# Mutating a nanobody against a tRNA splicing endonuclease

The target is the tRNA splicing endonuclease from *Metallosphaera yellowstonensis*.

Target sequence: MIETDLSHYLINLTSVKEGHYDDIVSKIIDGRIDEITDRLTELATNEENGWNKLVVYLDLRMRGKRLANSNIPNVVSVVDRSDKPTTFVMIASETRPINLVRLIKLLDLSKSLGVNVVLAIVDKYGDVTYYSLEEINLLK

Starting nanobody, numbered sequentially: EVQLVESGGGQVETGGSLRLSCQASGSISFFFLEAWFRQRPGKEREFVATILSIRGFITYGSSVKGRFTISRDNAKSTVYLQMNSLKPEDTAVYYCYAFGEKISSWGQGTQVTVSS

The two are predicted to dock like this:
């Protein structure tokens, strides 16, 4: 189970159309918005959480992070130079409730993989606030 | 539904200045990206300037850099294009574009004519 999930996940990370968001972000930065307006419309209307993902992707890219799409809904992976995930960034909107079941499952997966978890909160202005999350043990 | 309305176009002599405005009307939305484009006679639409809400990032087309300035007034939901040192080659229909949560929209355009 875990090995199969990891292999599938890693393969999909390297074979995912990561250029989808990377291409859009590159064109925004380069001022070639006219080439992507139809794709921006699709993100706004047809993709679950698509504009929030774009906002976070752009913000992280501008901070110099290497990114990959993931097979996990509403999660973007920060990767090292070998394209190995180092951080899962869960994307949430300030105006919508956070799905705690998905968050807990992400934390469990991150422990298995040795990967950090960050919650990215996108406000109504497109500003992003990041929170580092980890399970703590208070048995002491 | 959001409508973008450009204003401030018109006729001006070479070397003059104009200030274009683009204001959202109808349902109010917040925009992550706003941009100006233009279509010169017989040419395809071309990029002029963009402004992002994130970090105030601004980009200009090479033909207008140093002469045009894009800015935003968030309180009025308005983006501006200050056009200085205008040339006959700047004659075009100027369009604004805005993208944000649940919206991707174009204005209908405003004519700018620069006479010799």
């Amino acid at each position: 189970m875990i090995e199969t999930d990891l292999s599938h996940y890693l393969i999909n990370l390297t074979s995912v159309k990561e250029g989808h968001y990377d291409d859009i972000v590159s064109k925004i930065i380069d001022g070639r918005i006219d080439e992507i307006t139809d794709r921006l419309t699709e993100l706004a209307t047809n993709e679950e959480n698509g504009w929030n993902k774009l906002v976070v992707y752009l913000d992280l890219r501008m901070r110099g992070k290497r990114l990959a799409n993931s097979n996990i809904p509403n999660v973007v992976s920060v990767v090292d130079r070998s394209d190995k995930p180092t951080t899962f960034v869960m994307i949430a909107s300030e105006t919508r409730p956070i799905n705690l079941v998905r968050l807990i499952k992400l934390l469990d997966l991150s422990k298995s993989l040795g990967v950090n978890v960050v919650l990215a909160i996108v406000d109504k202005y497109g500003d992003v606030t990041y929170y580092s999350l980890e399970e703590i043990n208070l048995l002491k | 539904e959001v409508q973008l309305v450009e204003s401030g176009g018109g006729q001006v002599e070479t070397g003059g200045s104009l200030r274009l405005s683009c204001q959202a009307s109808g349902s109010i939305s917040f925009f992550f990206l706003e941009a100006w484009f233009r279509q010169r006679p017989g040419k395809e639409r071309e990029f002029v300037a963009t402004i992002l809400s994130i970090r105030g990032f601004i980009t200009y087309g090479s033909s207008v850099k140093g002469r045009f300035t894009i800015s935003r007034d968030n309180a009025k939901s308005t983006v501006y294009l200050q056009m200085n040192s205008l040339k006959p080659e700047d004659t075009a229909v100027y369009y604004c574009y805005a993208f944000g949560e649940k919206i991707s929209s174009w204005g209908q355009g405003t004519q700018v004519t620069v006479s010799s």

Every structure and outcome here is a computational prediction, not a laboratory measurement.

## Variant 1: L33F+I103N

In the binder's CDR1, L33 rests against target I28 and I33, while I103 in CDR3 just grazes target A44. The variant is predicted to bind far worse than the starting design, which remains the baseline.

No reliable pose emerges, so contacts cannot explain the loss. The larger ring may crowd the isoleucines, or asparagine may unsettle CDR3.

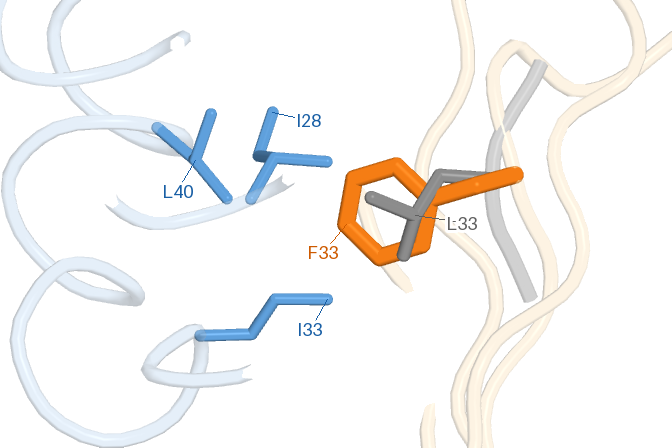
L33F beside target I28, I33 and L40, with the old side chain gray, the new one orange and target residues blue. These views use one predicted model apiece and draw its polar contacts as dashes; the text goes by what most predictions agree on, which may be fewer bonds.

## Variant 2: F32L+G100N

F32 in CDR1 covers target W51, V55 and L58, and G100 in CDR3 brushes target A44 and W51. The pair is predicted to be damaging and is dropped.

L32 keeps only target V55, and N100 hardly reaches target W51. Reduced hydrophobic burial may contribute, as may the loss of glycine's flexibility.

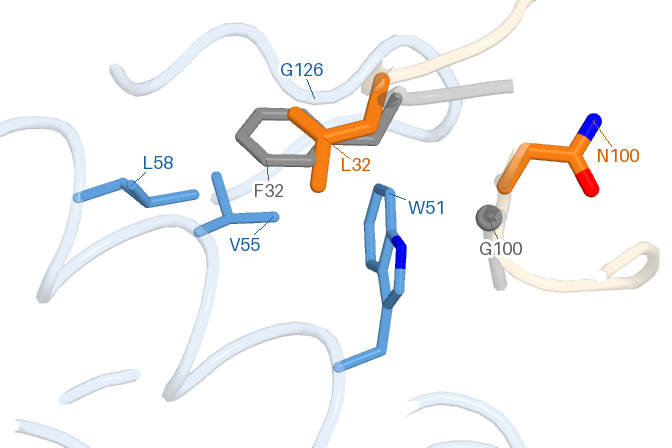
F32L+G100N with target W51, V55, L58 and G126.

## Variant 3: R55G+F99W+S104A

R55 in CDR2 forms a salt bridge with target D59 and touches M62 and R63. In CDR3, F99 sits among target L40, A44, W51 and L54, and S104 hydrogen-bonds to target T41. Predicted binding is worse, so the baseline stands.

W99 keeps those neighbors and adds a hydrogen bond to the target's L40 backbone. However, G55 has no stable contact and A104 lacks a hydroxyl, losses that plausibly outweigh the new bond.

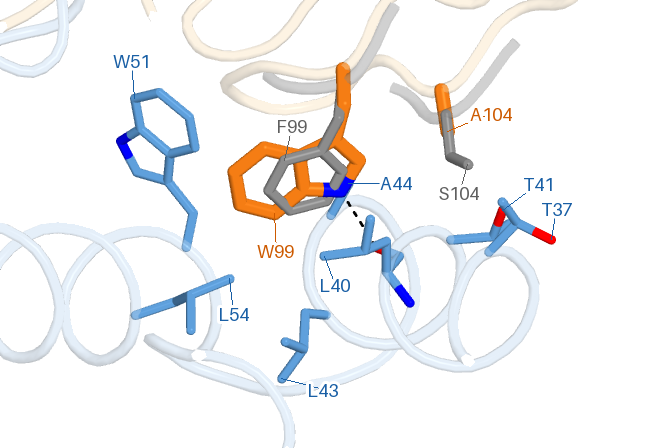
F99W and S104A near target L40, T41, A44, W51 and L54.

## Variant 4: S53K+E101R

S53 in CDR2 hydrogen-bonds to the backbone of target Y125. E101 in CDR3 lies against target W51 and pairs with target R96. This variant is predicted to bind better and becomes the baseline.

K53 now leans on target Y125, and R101 stays on W51 without the R96 salt bridge. Binder S29 and I54 also pick up target Y125 and L58, respectively. Extra packing may explain the gain, and positive charges could suit nearby target E48 and D127.

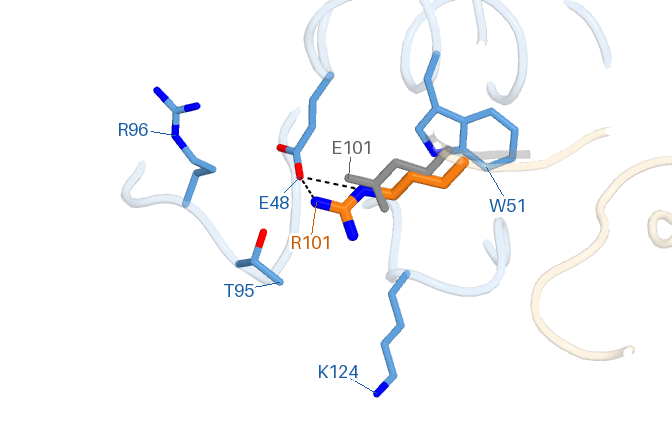
E101R with target E48, W51 and R96.

## Variant 5: S29K+E34V+F99W

In CDR1, S29 touches target Y125 and E34 has no stable target contact. F99 occupies the target patch of L40, A44, W51 and L54. The combination is predicted to be advantageous, and all three mutations carry forward.

Neither K29 nor V34 steadily engages the target, while W99 again bonds to the target's L40 backbone. An indole offers both hydrophobic surface and an NH donor, a likely fit here, though indirect effects from the other mutations remain possible.

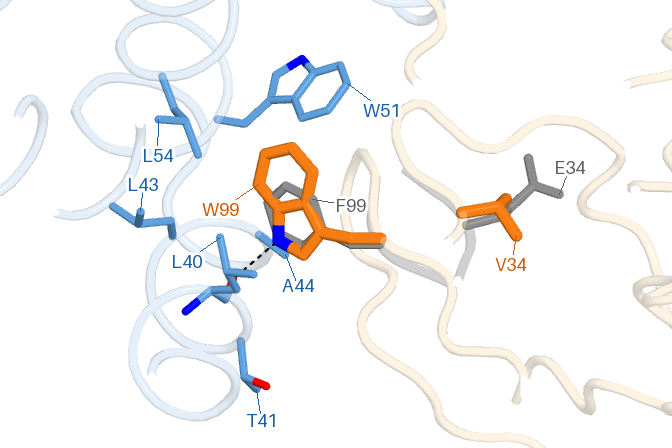
F99W and E34V with target L40, A44, W51 and L54.

## Variant 6: F32N+G100H

Binder F32 now contacts target V55, L58 and G126, while G100 skims target A44 and W51. These mutations are predicted to be severely damaging and are discarded.

N32 touches only target W51. H100 reaches target W51, Y125 and the K124 backbone, but binder W99 loses its hydrogen bond and its contact with target A44. Histidine may displace CDR3, and polar asparagine probably suits the hydrophobic surface poorly.

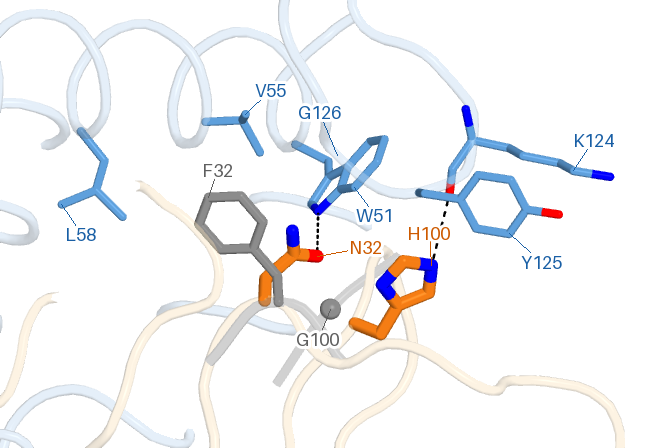
F32N+G100H among target W51, V55, L58, K124 and Y125.

## Variant 7: F30N+F32V+Y97F+S104D

In CDR1, F30 lies on target Y125, and F32 on target V55, L58 and G126. In CDR3, Y97 meets target I33, T37 and L40, and S104 bonds to target T41. The set is predicted to be tolerated, with about the same binding, and the baseline is kept.

N30 still touches target Y125 and D104 preserves the hydrogen bond, but V32 and F97 make only glancing contacts. New packing from binder F47 onto target I33 and D34 may compensate.

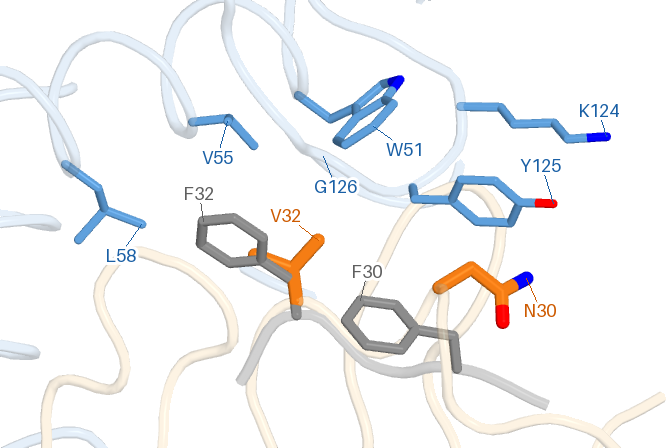
F32V and F30N near target W51, V55, Y125 and G126.

## Variant 8: F57E+S104H

F57 in CDR2 spans target I29 and M62, and binder S104 bonds to target T41. The variant is predicted to bind worse and is set aside.

E57 retains only target M62, and H104 touches target T41 without a hydrogen bond. Binder Y97 also loses target I33 and L40. Either a carboxylate on a nonpolar patch or the missing bond could be responsible.

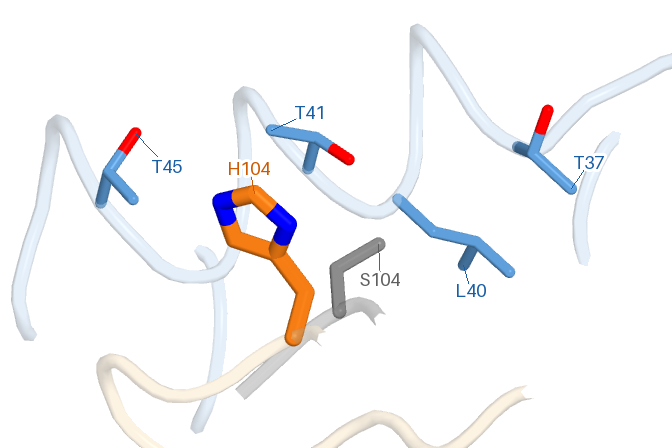
S104H beside target T37, L40, T41 and T45.

## Variant 9: R55G+F57Y+S104A

Binder R55 now touches target M62, close to the similarly charged target R63. F57 covers target I29 and M62, and S104 bonds to target T41. The prediction is weaker binding, leaving the baseline unchanged.

Y57 preserves the ring's contacts, but G55 disengages and A104 gives up the hydrogen bond. R55G+S104A also appears in variant 3, which casts suspicion on that pair without separating its members.

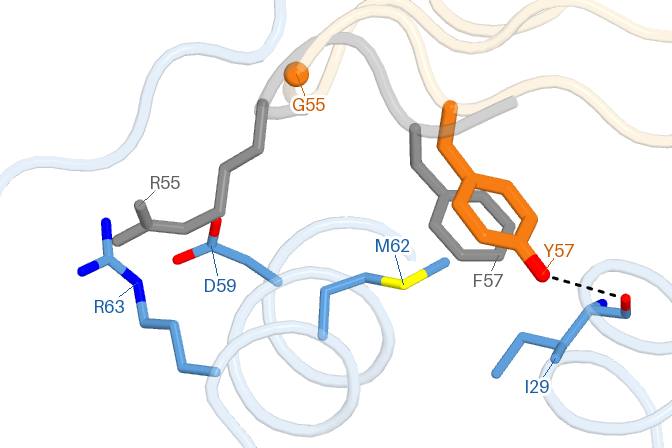
F57Y and R55G with target I29, D59, M62 and R63.

## Variant 10: F32M+T59L+W99Y+K102R

Binder F32 contacts target V55, L58 and G126. T59 in CDR2 and W99 and K102 in CDR3 hydrogen-bond to the target backbone at I29, L40 and A44, respectively. Predicted binding is much worse, and nothing carries forward.

The nanobody adopts a different pose without those bonds. M32 and L59 find new neighbors and R102 forms a salt bridge with target E48, but Y99 holds only target W51. The new contacts apparently cannot replace the original anchoring.

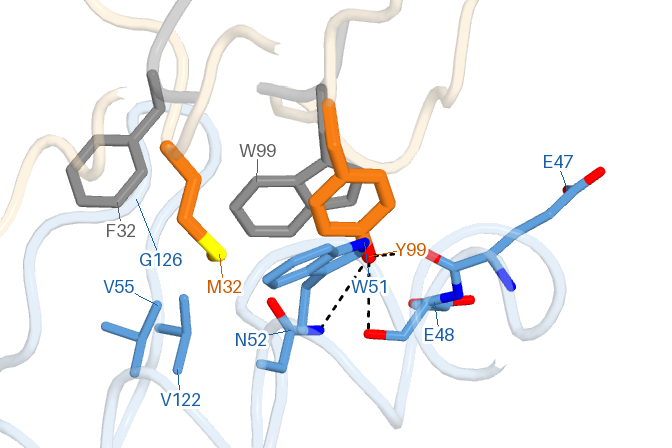
F32M and W99Y near target W51, N52 and V55, with the old binder overlaid on the new pose.

## Variant 11: L52F+W99V

L52 in CDR2 touches target I28, while W99 fills the space by target L40, A44, W51 and L54. The pair is predicted to be damaging, so the baseline holds.

F52 adds target L58, but V99 loses target A44, L54 and the backbone hydrogen bond. Valine is probably too small here, although binder L33 also lets go of target I28 and I33.

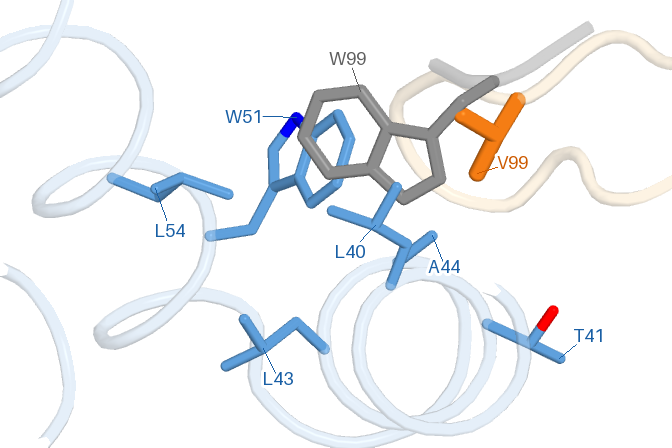
W99V among target L40, A44, W51 and L54.

## Variant 12: F30W+I54F+K102S

Binder F30 rests on target Y125, I54 in CDR2 meets target L58, D59 and M62, and K102 bonds to target A44. This variant is predicted to bind worse and is not kept.

S102 preserves the bond, which runs between backbones. W30 only skims target Y125 and F54 loses target L58, suggesting that the larger rings fit less snugly.

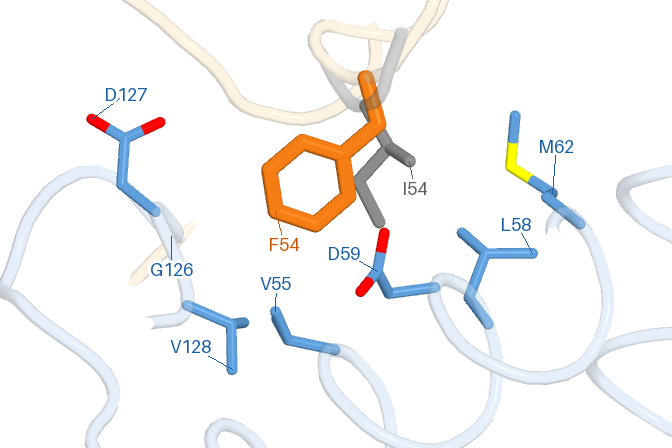
I54F beside target L58, D59 and M62.

## Variant 13: F32L+R55L+G56N+F57R

Binder F32 contacts target V55, L58 and G126. In CDR2, R55 touches target M62 near R63, G56 has no stable contact, and F57 covers target I29 and M62. Together the mutations are predicted to be advantageous, giving a new baseline.

L55 keeps target M62 without placing a positive charge by R63. R57 retains both neighbors and hydrogen-bonds to the target's I29 backbone. L32 shifts to target W51, while N56 stays unengaged. Since F32L accompanies a loss in variant 2, CDR2 seems the likelier source of the gain, though no mutation is isolated.

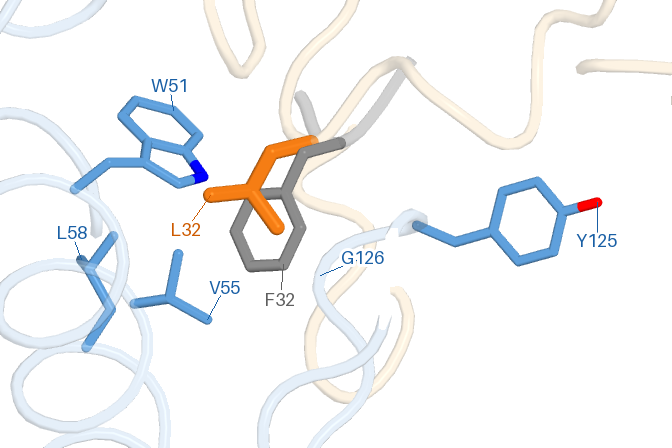
F32L with target W51, V55, L58 and G126.

## Variant 14: K29V+F30V

In CDR1, K29 touches target Y125, and F30 spans target K124 and Y125. Binding is predicted to worsen, so both residues are retained.

Each valine reaches target Y125, but the K124 contact disappears, as does a salt bridge from binder R101 to target E48. Shorter side chains may support this edge of the interface less well.

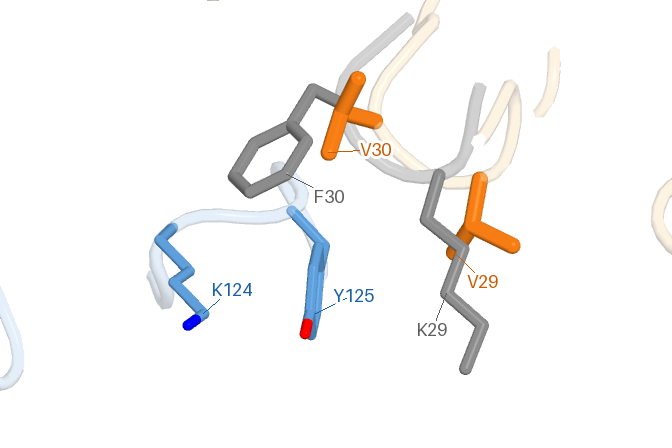
K29V+F30V beside target K124 and Y125.

## Variant 15: L32P+I103L

Binder L32 sits on target W51, and I103 lightly contacts target A44. The variant is predicted to bind far worse and is rejected.

There is no dependable pose to interpret. Proline restricts the backbone and removes its NH, so it may distort CDR1, but I103L could also contribute.

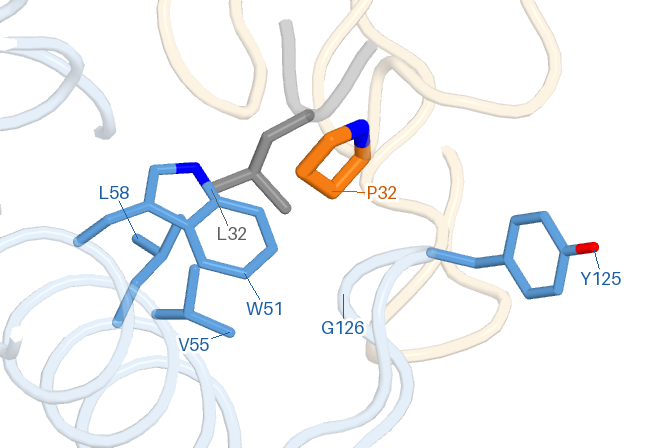
L32P near target W51, V55 and L58.

## The final design and what the target wants

The best design is variant 13, predicted to bind far better than the start, with a confidently modelled interface. It carries S29K+F32L+E34V+S53K+R55L+G56N+F57R+F99W+E101R.

Final sequence: EVQLVESGGGQVETGGSLRLSCQASGSIKFFLLVAWFRQRPGKEREFVATILKILNRITYGSSVKGRFTISRDNAKSTVYLQMNSLKPEDTAVYYCYAWGRKISSWGQGTQVTVSS

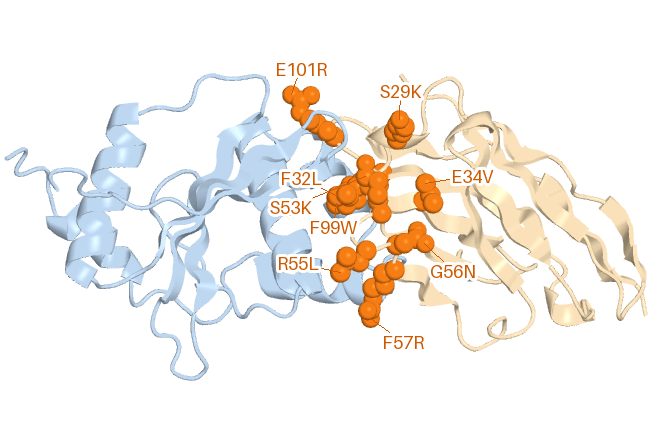
The final complex, with the target pale blue, the binder pale orange and side chains that differ from the start as orange spheres.

The predictions favor a hydrophobic center built on binder W99, which nestles among target I28, L40, L43, W51, L54 and L58 and bonds to the L40 backbone. Aliphatic binder residues at 33, 52, 54 and 55 extend the packing over target I28, I33, L58 and M62. Position 32 appears to accept phenylalanine, leucine or valine, depending on context.

Around that center, they favor long basic side chains with partners: binder K53 with target D127, R101 with target E48, and R57 with the target's I29 backbone. They also favor keeping F30 against target K124 and Y125, and a small residue at 104 that hydrogen-bonds to target T41.

They disfavor smaller residues at 99, glycine at 55, glutamate at 57, asparagine or proline at 32, aromatic rings at 33, 52 or 54, and replacing G100 or I103. Each of these cautions is an inference from mutations made in combination.